The target is RibT, a riboflavin biosynthesis protein from Sinobaca.

Target sequence: MFMKFKPAQRKIAMGLLSYTPEEKSIKLLLETVQKYETESSWELFLWKEKEDIVGVIGIVNETENTVRLQHLCINPSYRGEGLGRKMVEVMQQRLQKNMVPSDAVKSFLESCQQEETQST

Starting minibinder: NPPGVLSKDQEENARIFIELLRELKEDTTLPVANKRNFLAMITRMLEKYVEVKGGAGTKSGRMYNEIASAFYKRTATVDEIIDMQVDLFEELLQ

Predicted complex (target, then binder):
């Protein structure tokens, strides 16, 4: 279940976002979190399973009809259970927009879209 | 930077980590799994600081090895790992 990121959850977001290769230092990670806190086009959502926040999805609104998937990070203990695919599916249904990947998530997002749609 | 000396940026970052760790210890609402993710992040980032100080054969290196072992083998509590990480950052700043 998604909940919108709030500044009080900063350390949760940092811990999960740190699994992305682009977030190599604490200063860069804080800068990324600050974008989600202050820039209106940057939105971060937390995924809760029971009592635990186990994943984050970050999007950037690029146009009226297009969002970029900027971050998709999941607690390693919850990987391999299809959670990343579920998070993408739920977010796509919620936004009703065309979702395009950043470089870091490109392979994963394309994998999700291929399984939903058989190419013909 | 000269060998064995943290840069000014690294010193500033170490102080940021200490502040964040102390805030984490005081936070009673954050689930253990999320605290562990934060501590895993810091353990990964600590390795670079220890390398600057001379690596495994130094006091900082031995402190780091104890933290990594206790964290990944789960032989210490979250609060104990927090205290150990703070102690290591303080050692690195000396």
């Amino acid at each position: 279940m998604f909940m919108k990121f709030k500044p009080a959850q900063r350390k949760i977001a940092m811990g999960l976002l740190s699994y992305t290769p682009e977030e190599k230092s604490i200063k860069l990670l804080l800068e990324t979190v600050q974008k989600y806190e202050t820039e209106s086009s940057w939105e971060l959502f937390l995924w809760k399973e029971k009592e635990d926040i186990v994943g984050v999805i970050g999007i950037v609104n690029e146009t009226e009809n297009t969002v970029r998937l900027q971050h998709l990070c999941i607690n390693p203990s919850y990987r391999g259970e299809g959670l990343g695919r579920k998070m993408v599916e739920v977010m796509q249904q919620r936004l009703q927009k065309n979702m395009v990947p950043s470089d870091a998530v490109k392979s994963f997002l394309e994998s999700c879209q291929q399984e939903e749609t058989q190419s013909t | 930077n000269p060998p064995g000396v943290l840069s000014k940026d690294q010193e500033e970052n170490a102080r940021i980590f200490i502040e964040l760790l102390r805030e984490l210890k005081e936070d009673t609402t954050l689930p253990v799994a999320n605290k562990r993710n934060f501590l895993a992040m810091i353990t990964r980032m600590l390795e670079k600081y220890v390398e600057v100080k001379g690596g495994a054969g130094t006091k900082s290196g031995r402190m780091y090895n104890e933290i990594a072992s206790a964290f990944y083998k789960r032989t210490a509590t979250v609060d104990e790992i927090i205290d150990m990480q703070v102690d290591l950052f303080e050692e690195l700043l000396q």

Every structure and binding outcome here is a computer prediction, not a measurement.

## Candidate 1: positions 30 and 38

We begin with L30H+F38I. The binder's Leu30, in a loop, rests against the target's Ile12, and its Phe38, in helix 2, lies against target Lys11 and Met14. The result is a large predicted loss. The model cannot place this binder reliably, so we cannot tell which edit is responsible.

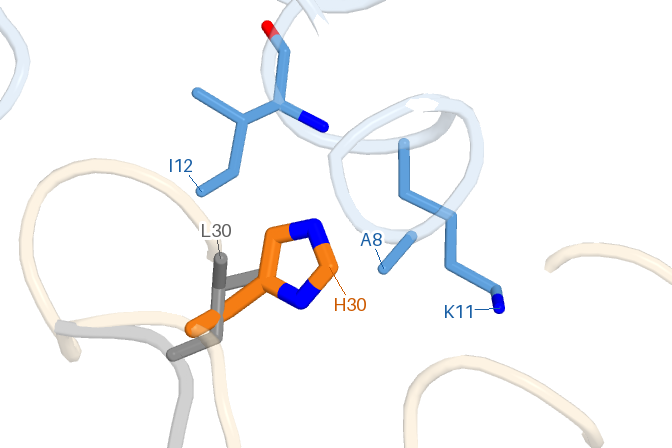
L30H near target Ala8, Lys11 and Ile12, with the old side chain gray, the new one orange and the target's residues blue. Dashes in these pictures mark polar contacts in a single prediction; the text follows the consensus of the predictions, so the two can differ.

## Candidate 2: positions 17 and 38

Next is F17L+F38E. Binder Phe17, in helix 1, touches target Ile26, while Phe38 covers Lys11 and Met14. The calculation strongly disfavors the pair. Again no reliable arrangement emerges, though a charged glutamate is plausibly a poor substitute for a ring beside methionine.

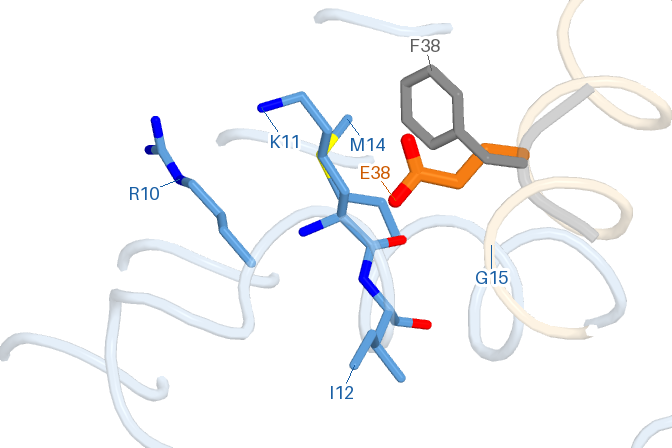
F38E, overlaid on the earlier design's pose, near target Lys11 and Met14.

## Candidate 3: positions 17 and 45

F17G+M45Q changes two binder residues touching target Ile26, with Met45 also reaching Ser25. This candidate is predicted to bind far more tightly and becomes the running best.

Gly17 hardly reaches Ile26, but Gln45 keeps that contact and hydrogen-bonds to the target backbone at Lys24. Binder Asn13 gains hydrogen bonds to Ser25 and the backbone of Ile26 and Lys27, although binder Asp9 loses its salt bridge to Lys27. Removing the ring may let these polar groups settle in, but the edits share the credit.

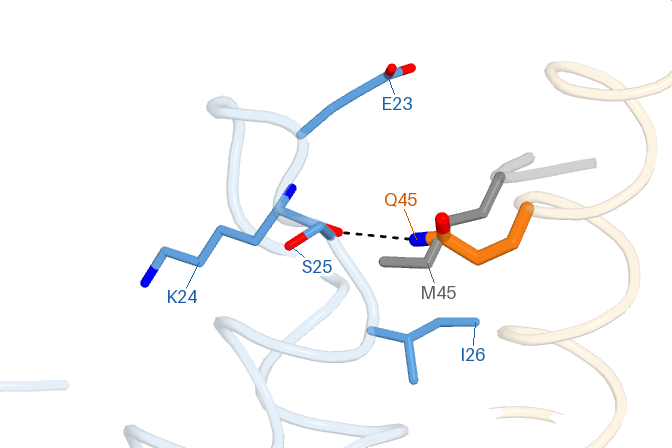
M45Q beside target Lys24, Ser25 and Ile26.

## Candidate 4: positions 23 and 44

Now take E23Y+R44S. The binder's Glu23, in helix 1, forms a salt bridge with target Lys11. Its Arg44, in helix 2, hydrogen-bonds to target Ser18 and leans on Tyr19. The candidate ranks far worse. The model finds no trustworthy complex, perhaps because two long polar contacts go at once.

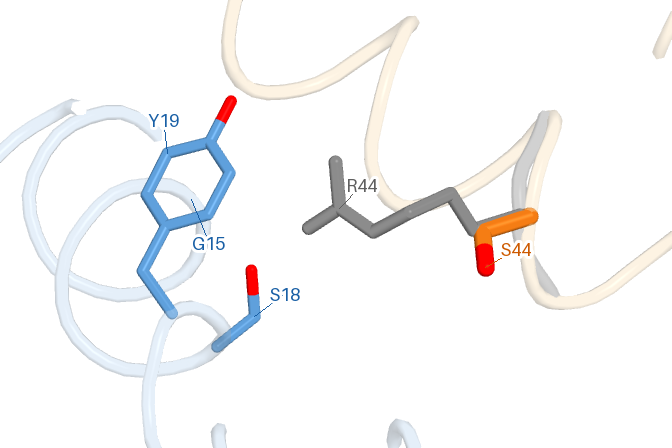
R44S, overlaid on the earlier design's pose, near target Ser18 and Tyr19.

## Candidate 5: positions 24 and 37

In L24E+N37F, the outgoing Leu24 touches target Lys11, while Asn37 touches target Leu16 and hydrogen-bonds to the backbone of Ile53. Binding is predicted to weaken. Glu24 still meets Lys11, and Phe37 spreads over Ile12, Gly15 and Leu16. A phenyl ring cannot replace the amide's hydrogen bond, which may outweigh the added packing.

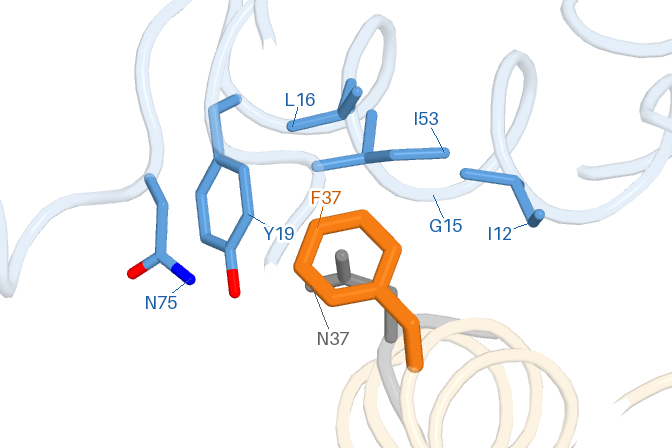
N37F among target Ile12, Gly15, Leu16 and Ile53.

## Candidate 6: positions 24, 37 and 45

L24F+N37L+Q45M revisits the binder residues facing target Lys11 and Leu16, and swaps out Gln45, which bonds to the backbone of Lys24. This is a predicted loss. The new side chains still touch Lys11, Leu16 and Ile26, respectively, but the hydrogen bonds from positions 37 and 45 vanish. Nonpolar contact alone seems not to compensate.

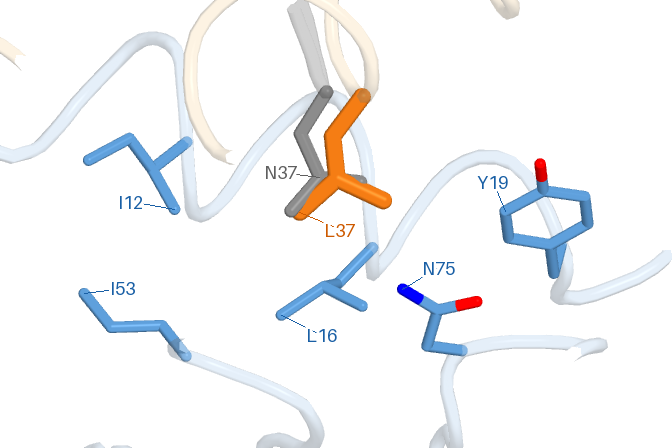
N37L near target Leu16 and Ile53.

## Candidate 7: positions 41 and 85

Consider M41F+Q85A. Binder Met41, in helix 2, sits against target Ser18 and Leu29, while Gln85, in helix 4, has no lasting target contact. The ranking is essentially unchanged, and neither edit is kept. Phe41 adds contact with Ile26, but binder Leu20 and Asn34 each lose a contact, possibly canceling the benefit.

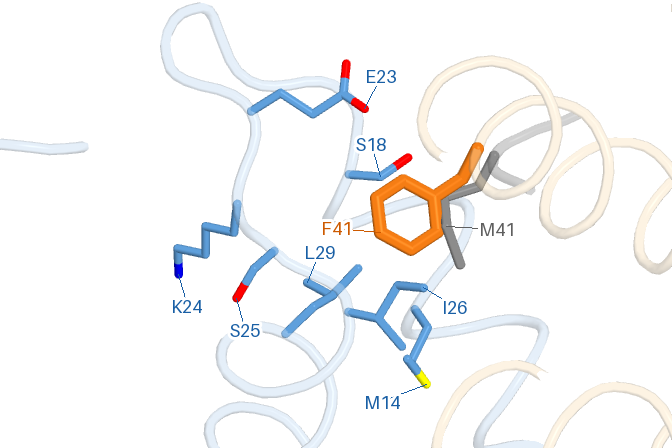
M41F near target Ser18, Ile26 and Leu29.

## Candidate 8: positions 16, 23 and 40

Here we have I16V+E23S+A40V. Binder Ile16 lies against target Ile26 and Lys27, binder Glu23 pairs with Lys11, and Ala40 grazes Tyr19. The calculation disfavors the combination. The valines keep much the same contacts, while Ser23 reduces the salt bridge to a hydrogen bond. Losing that charge pairing is one likely cost.

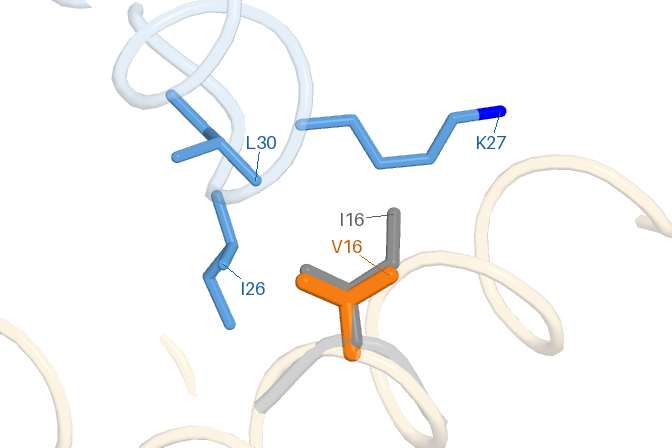
I16V beside target Ile26 and Lys27.

## Candidate 9: positions 17 and 38

G17A+F38H alters the binder glycine near target Ile26 and the ring on Lys11 and Met14. Predicted binding is much weaker. His38 hydrogen-bonds to the backbone of Lys11 but leaves Met14, suggesting that nonpolar coverage matters more here. Ala17 adds little, and binder Ile16 loses touch with Ile26.

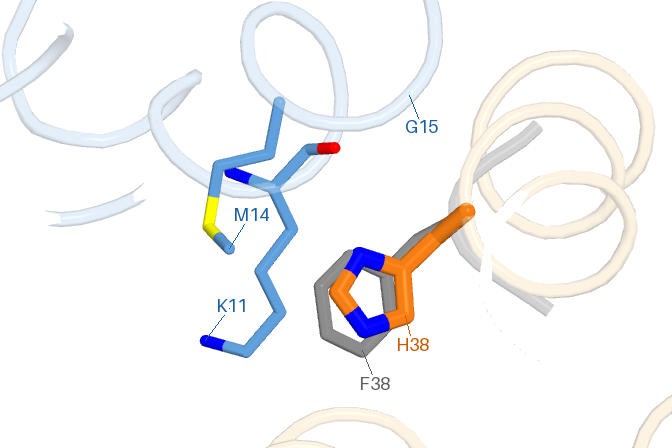
F38H near target Lys11 and Met14.

## Candidate 10: positions 10 and 34

With Q10D+N34G, we change Gln10, which has no stable target partner, and Asn34, which touches target Ile12 and Ile53 from helix 2. This is a predicted gain, and both edits enter the running best. Asp10 also lacks a partner, Gly34 only brushes Ile12, and binder Asn37 picks up target Gly15. These contacts do not really explain the improvement.

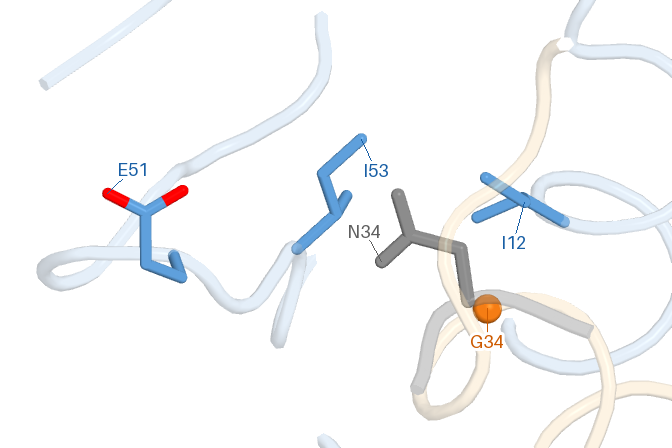
N34G near target Ile12 and Ile53.

## Candidate 11: positions 30 and 38

L30M+F38Q returns to the binder leucine on target Ile12 and the phenylalanine on Lys11 and Met14. It ranks much worse. Met30 merely skims Lys11, and Gln38 bonds to that residue's backbone without covering Met14. Binder Leu20 and Leu24 also come away from Lys11, so the ring may support a whole nonpolar cluster.

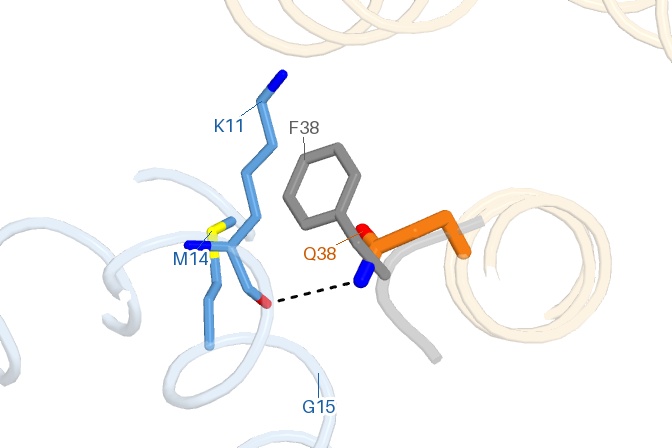
F38Q near target Lys11 and Met14.

## Candidate 12: positions 23 and 44

E23R+R44Y replaces the binder's salt bridge partner for target Lys11 and its arginine on Ser18 and Tyr19. A large predicted loss follows. Arg23 scarcely meets Lys11, as expected of like charges, and Tyr44 finds no lasting contact. Either change could account for the drop.

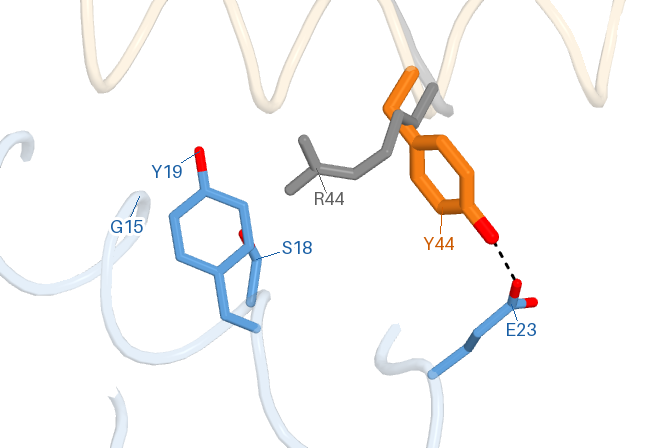
R44Y near target Ser18 and Tyr19.

## Candidate 13: positions 16, 40 and 44

I16V+A40V+R44E changes Ile16, on target Ile26 and Lys27, along with Ala40 near Tyr19 and Arg44 on Ser18 and Tyr19. The candidate is heavily disfavored by the calculation. Val16 retains only Ile26, and neither Val40 nor Glu44 holds on to the target. Both valines appeared in the milder loss of candidate 8, which casts suspicion on the charge reversal at 44.

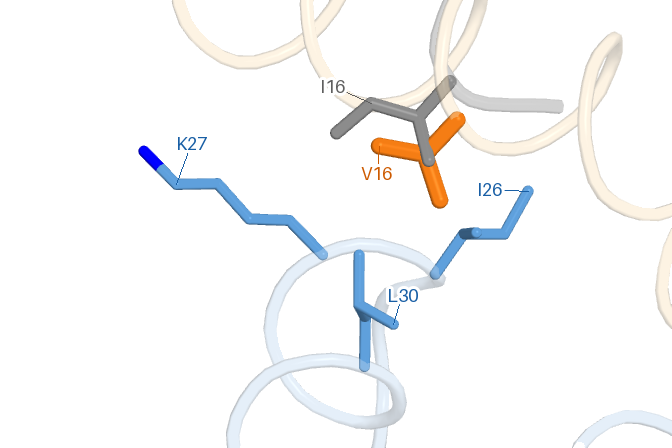
I16V near target Ile26 and Lys27.

## Candidate 14: positions 20 and 45

Next comes L20V+Q45E. Binder Leu20, in helix 1, contacts target Lys11 and Met14, while Gln45 bonds to the backbone of Lys24 and touches Ile26. The pair is predicted to bind far more weakly. With no dependable complex to inspect, we can only note that valine has less reach and glutamate lacks glutamine's hydrogen bond donor.

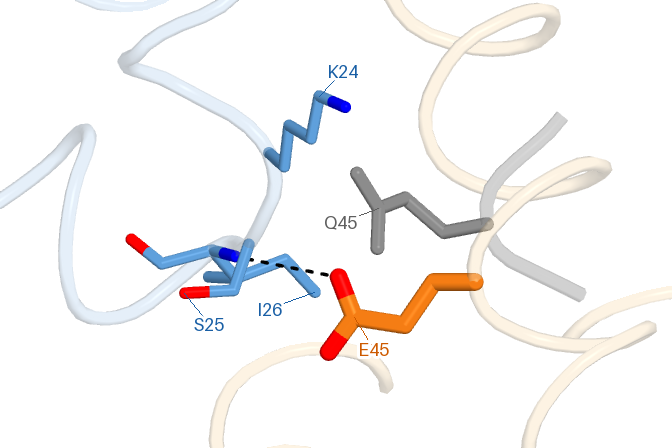
Q45E, shown with target Lys24, Ser25 and Ile26.

## Candidate 15: positions 30, 34 and 41

In L30H+G34N+M41F, the outgoing Leu30 rests on target Ile12, Gly34 brushes that same residue, and Met41 meets Ser18 and Leu29. The calculation favors this candidate, making it the running best.

His30 touches Gln9 and Ile12 and hydrogen-bonds to the backbone of Ala8. The restored Asn34 bonds to the backbone of Glu51 and Ile53, and Phe41 extends to the target's Glu23 and Ile26. Binder Asn37 also bonds to Tyr19. Better packing and new hydrogen bonds probably act together, though no edit is isolated. His30's presence here suggests that F38I was the trouble in candidate 1.

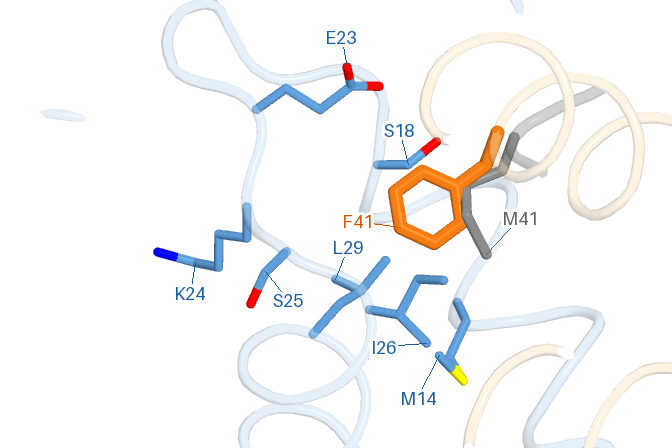
M41F among target Ser18, Glu23, Ile26 and Leu29.

## Candidate 16: positions 33 and 89

A33L+F89W enlarges binder Ala33, at the edge of target Asp52, and Phe89, which reaches Ile26 from helix 4. Predicted binding holds about level, so the running best stays. Leu33 gains contact with Asp52 and Asn75, and Trp89 keeps Ile26. However, His30 loses Gln9 and Asn34 loses its bond to Glu51, perhaps an even trade.

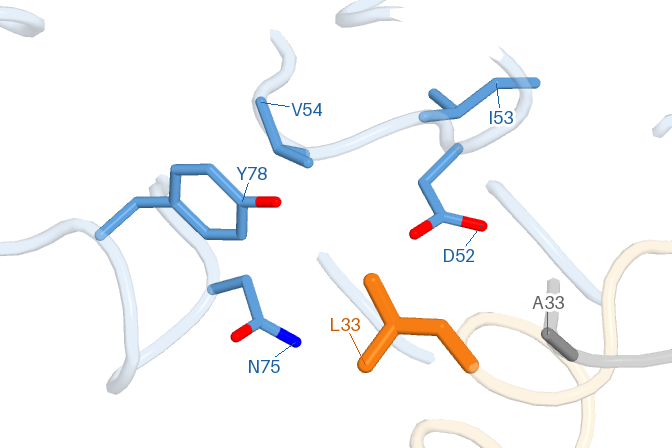
A33L beside target Asp52 and Asn75.

## Candidate 17: positions 24, 40 and 44

Now look at L24Y+A40N+R44K. Binder Leu24 touches target Lys11 and Ala40 skims Tyr19. Arg44 bonds to Ser18 and by now forms a salt bridge with the target's Glu23. The candidate ranks worse.

Tyr24 reaches Met14 and bonds to the backbone of Lys11, whose salt bridge switches from binder Glu23 to binder Asp27. Asn40 remains marginal, and Lys44 makes no persistent contact. Positive charge alone apparently cannot replace arginine's broad hydrogen-bonding group.

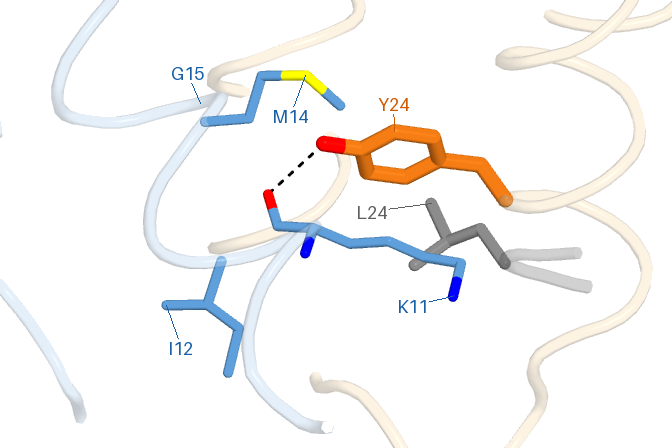
L24Y near target Lys11 and Met14.

## Candidate 18: positions 13, 31 and 45

N13F+P31N+Q45K replaces Asn13, which bonds to the target backbone at Ile26 and Lys27, the loop residue Pro31 near Glu51, and Gln45, which bonds to the backbone of Lys24. The predicted loss is large. The model cannot settle on a complex, plausibly because both amides anchoring this stretch of the target are gone.

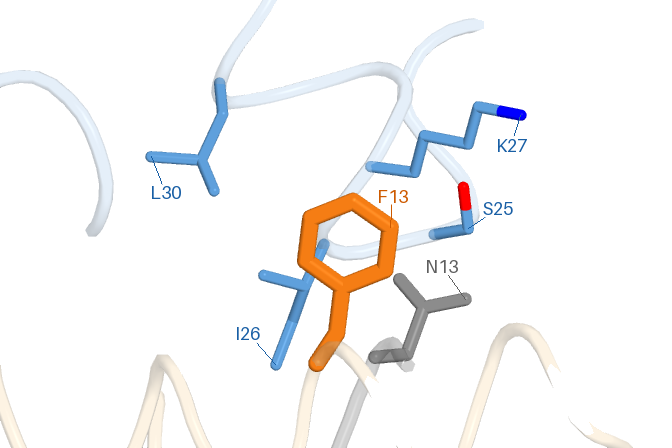
N13F near target Ile26 and Lys27.

## What the predictions favor

The best design overall is candidate 15. It carries Q10D+F17G+L30H+M41F+M45Q and is predicted to bind far more tightly than the starting design.

Final sequence: NPPGVLSKDDEENARIGIELLRELKEDTTHPVANKRNFLAFITRQLEKYVEVKGGAGTKSGRMYNEIASAFYKRTATVDEIIDMQVDLFEELLQ

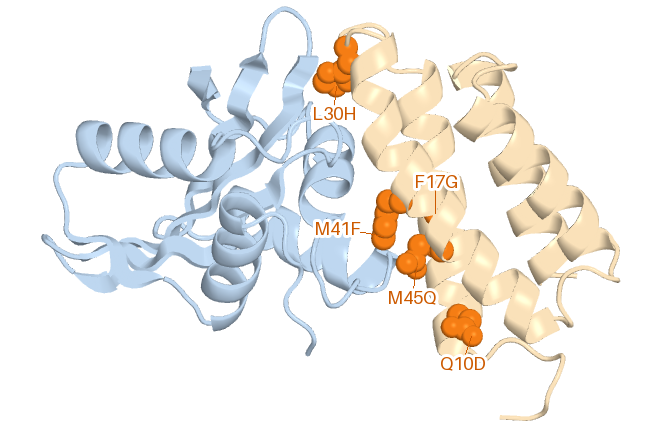
The final complex, with the target pale blue, the binder pale orange and side chains that differ from the start as orange spheres.

Most edits were tested in combination, so these preferences are inferences. Around target Lys11 and Met14, the predictions favor nonpolar packing from binder Phe38, Leu20 and Leu24, with Glu23 supplying a negative charge. Around target Ile26, they favor Ile16 and Phe41 for packing, a tiny residue at 17, and the amides of Asn13 and Gln45 for bonding to the backbone.

Binder Arg44 suits target Ser18 and Glu23, and Asn37 suits Tyr19. His30 and Asn34 add backbone hydrogen bonds near target Ile12, although glycine also serves at 34.

The things to avoid are replacing Phe38 or Arg44, removing the negative charge at binder position 23, putting a charge at 45, and trading the amides at 13, 37 and 45 for nonpolar bulk.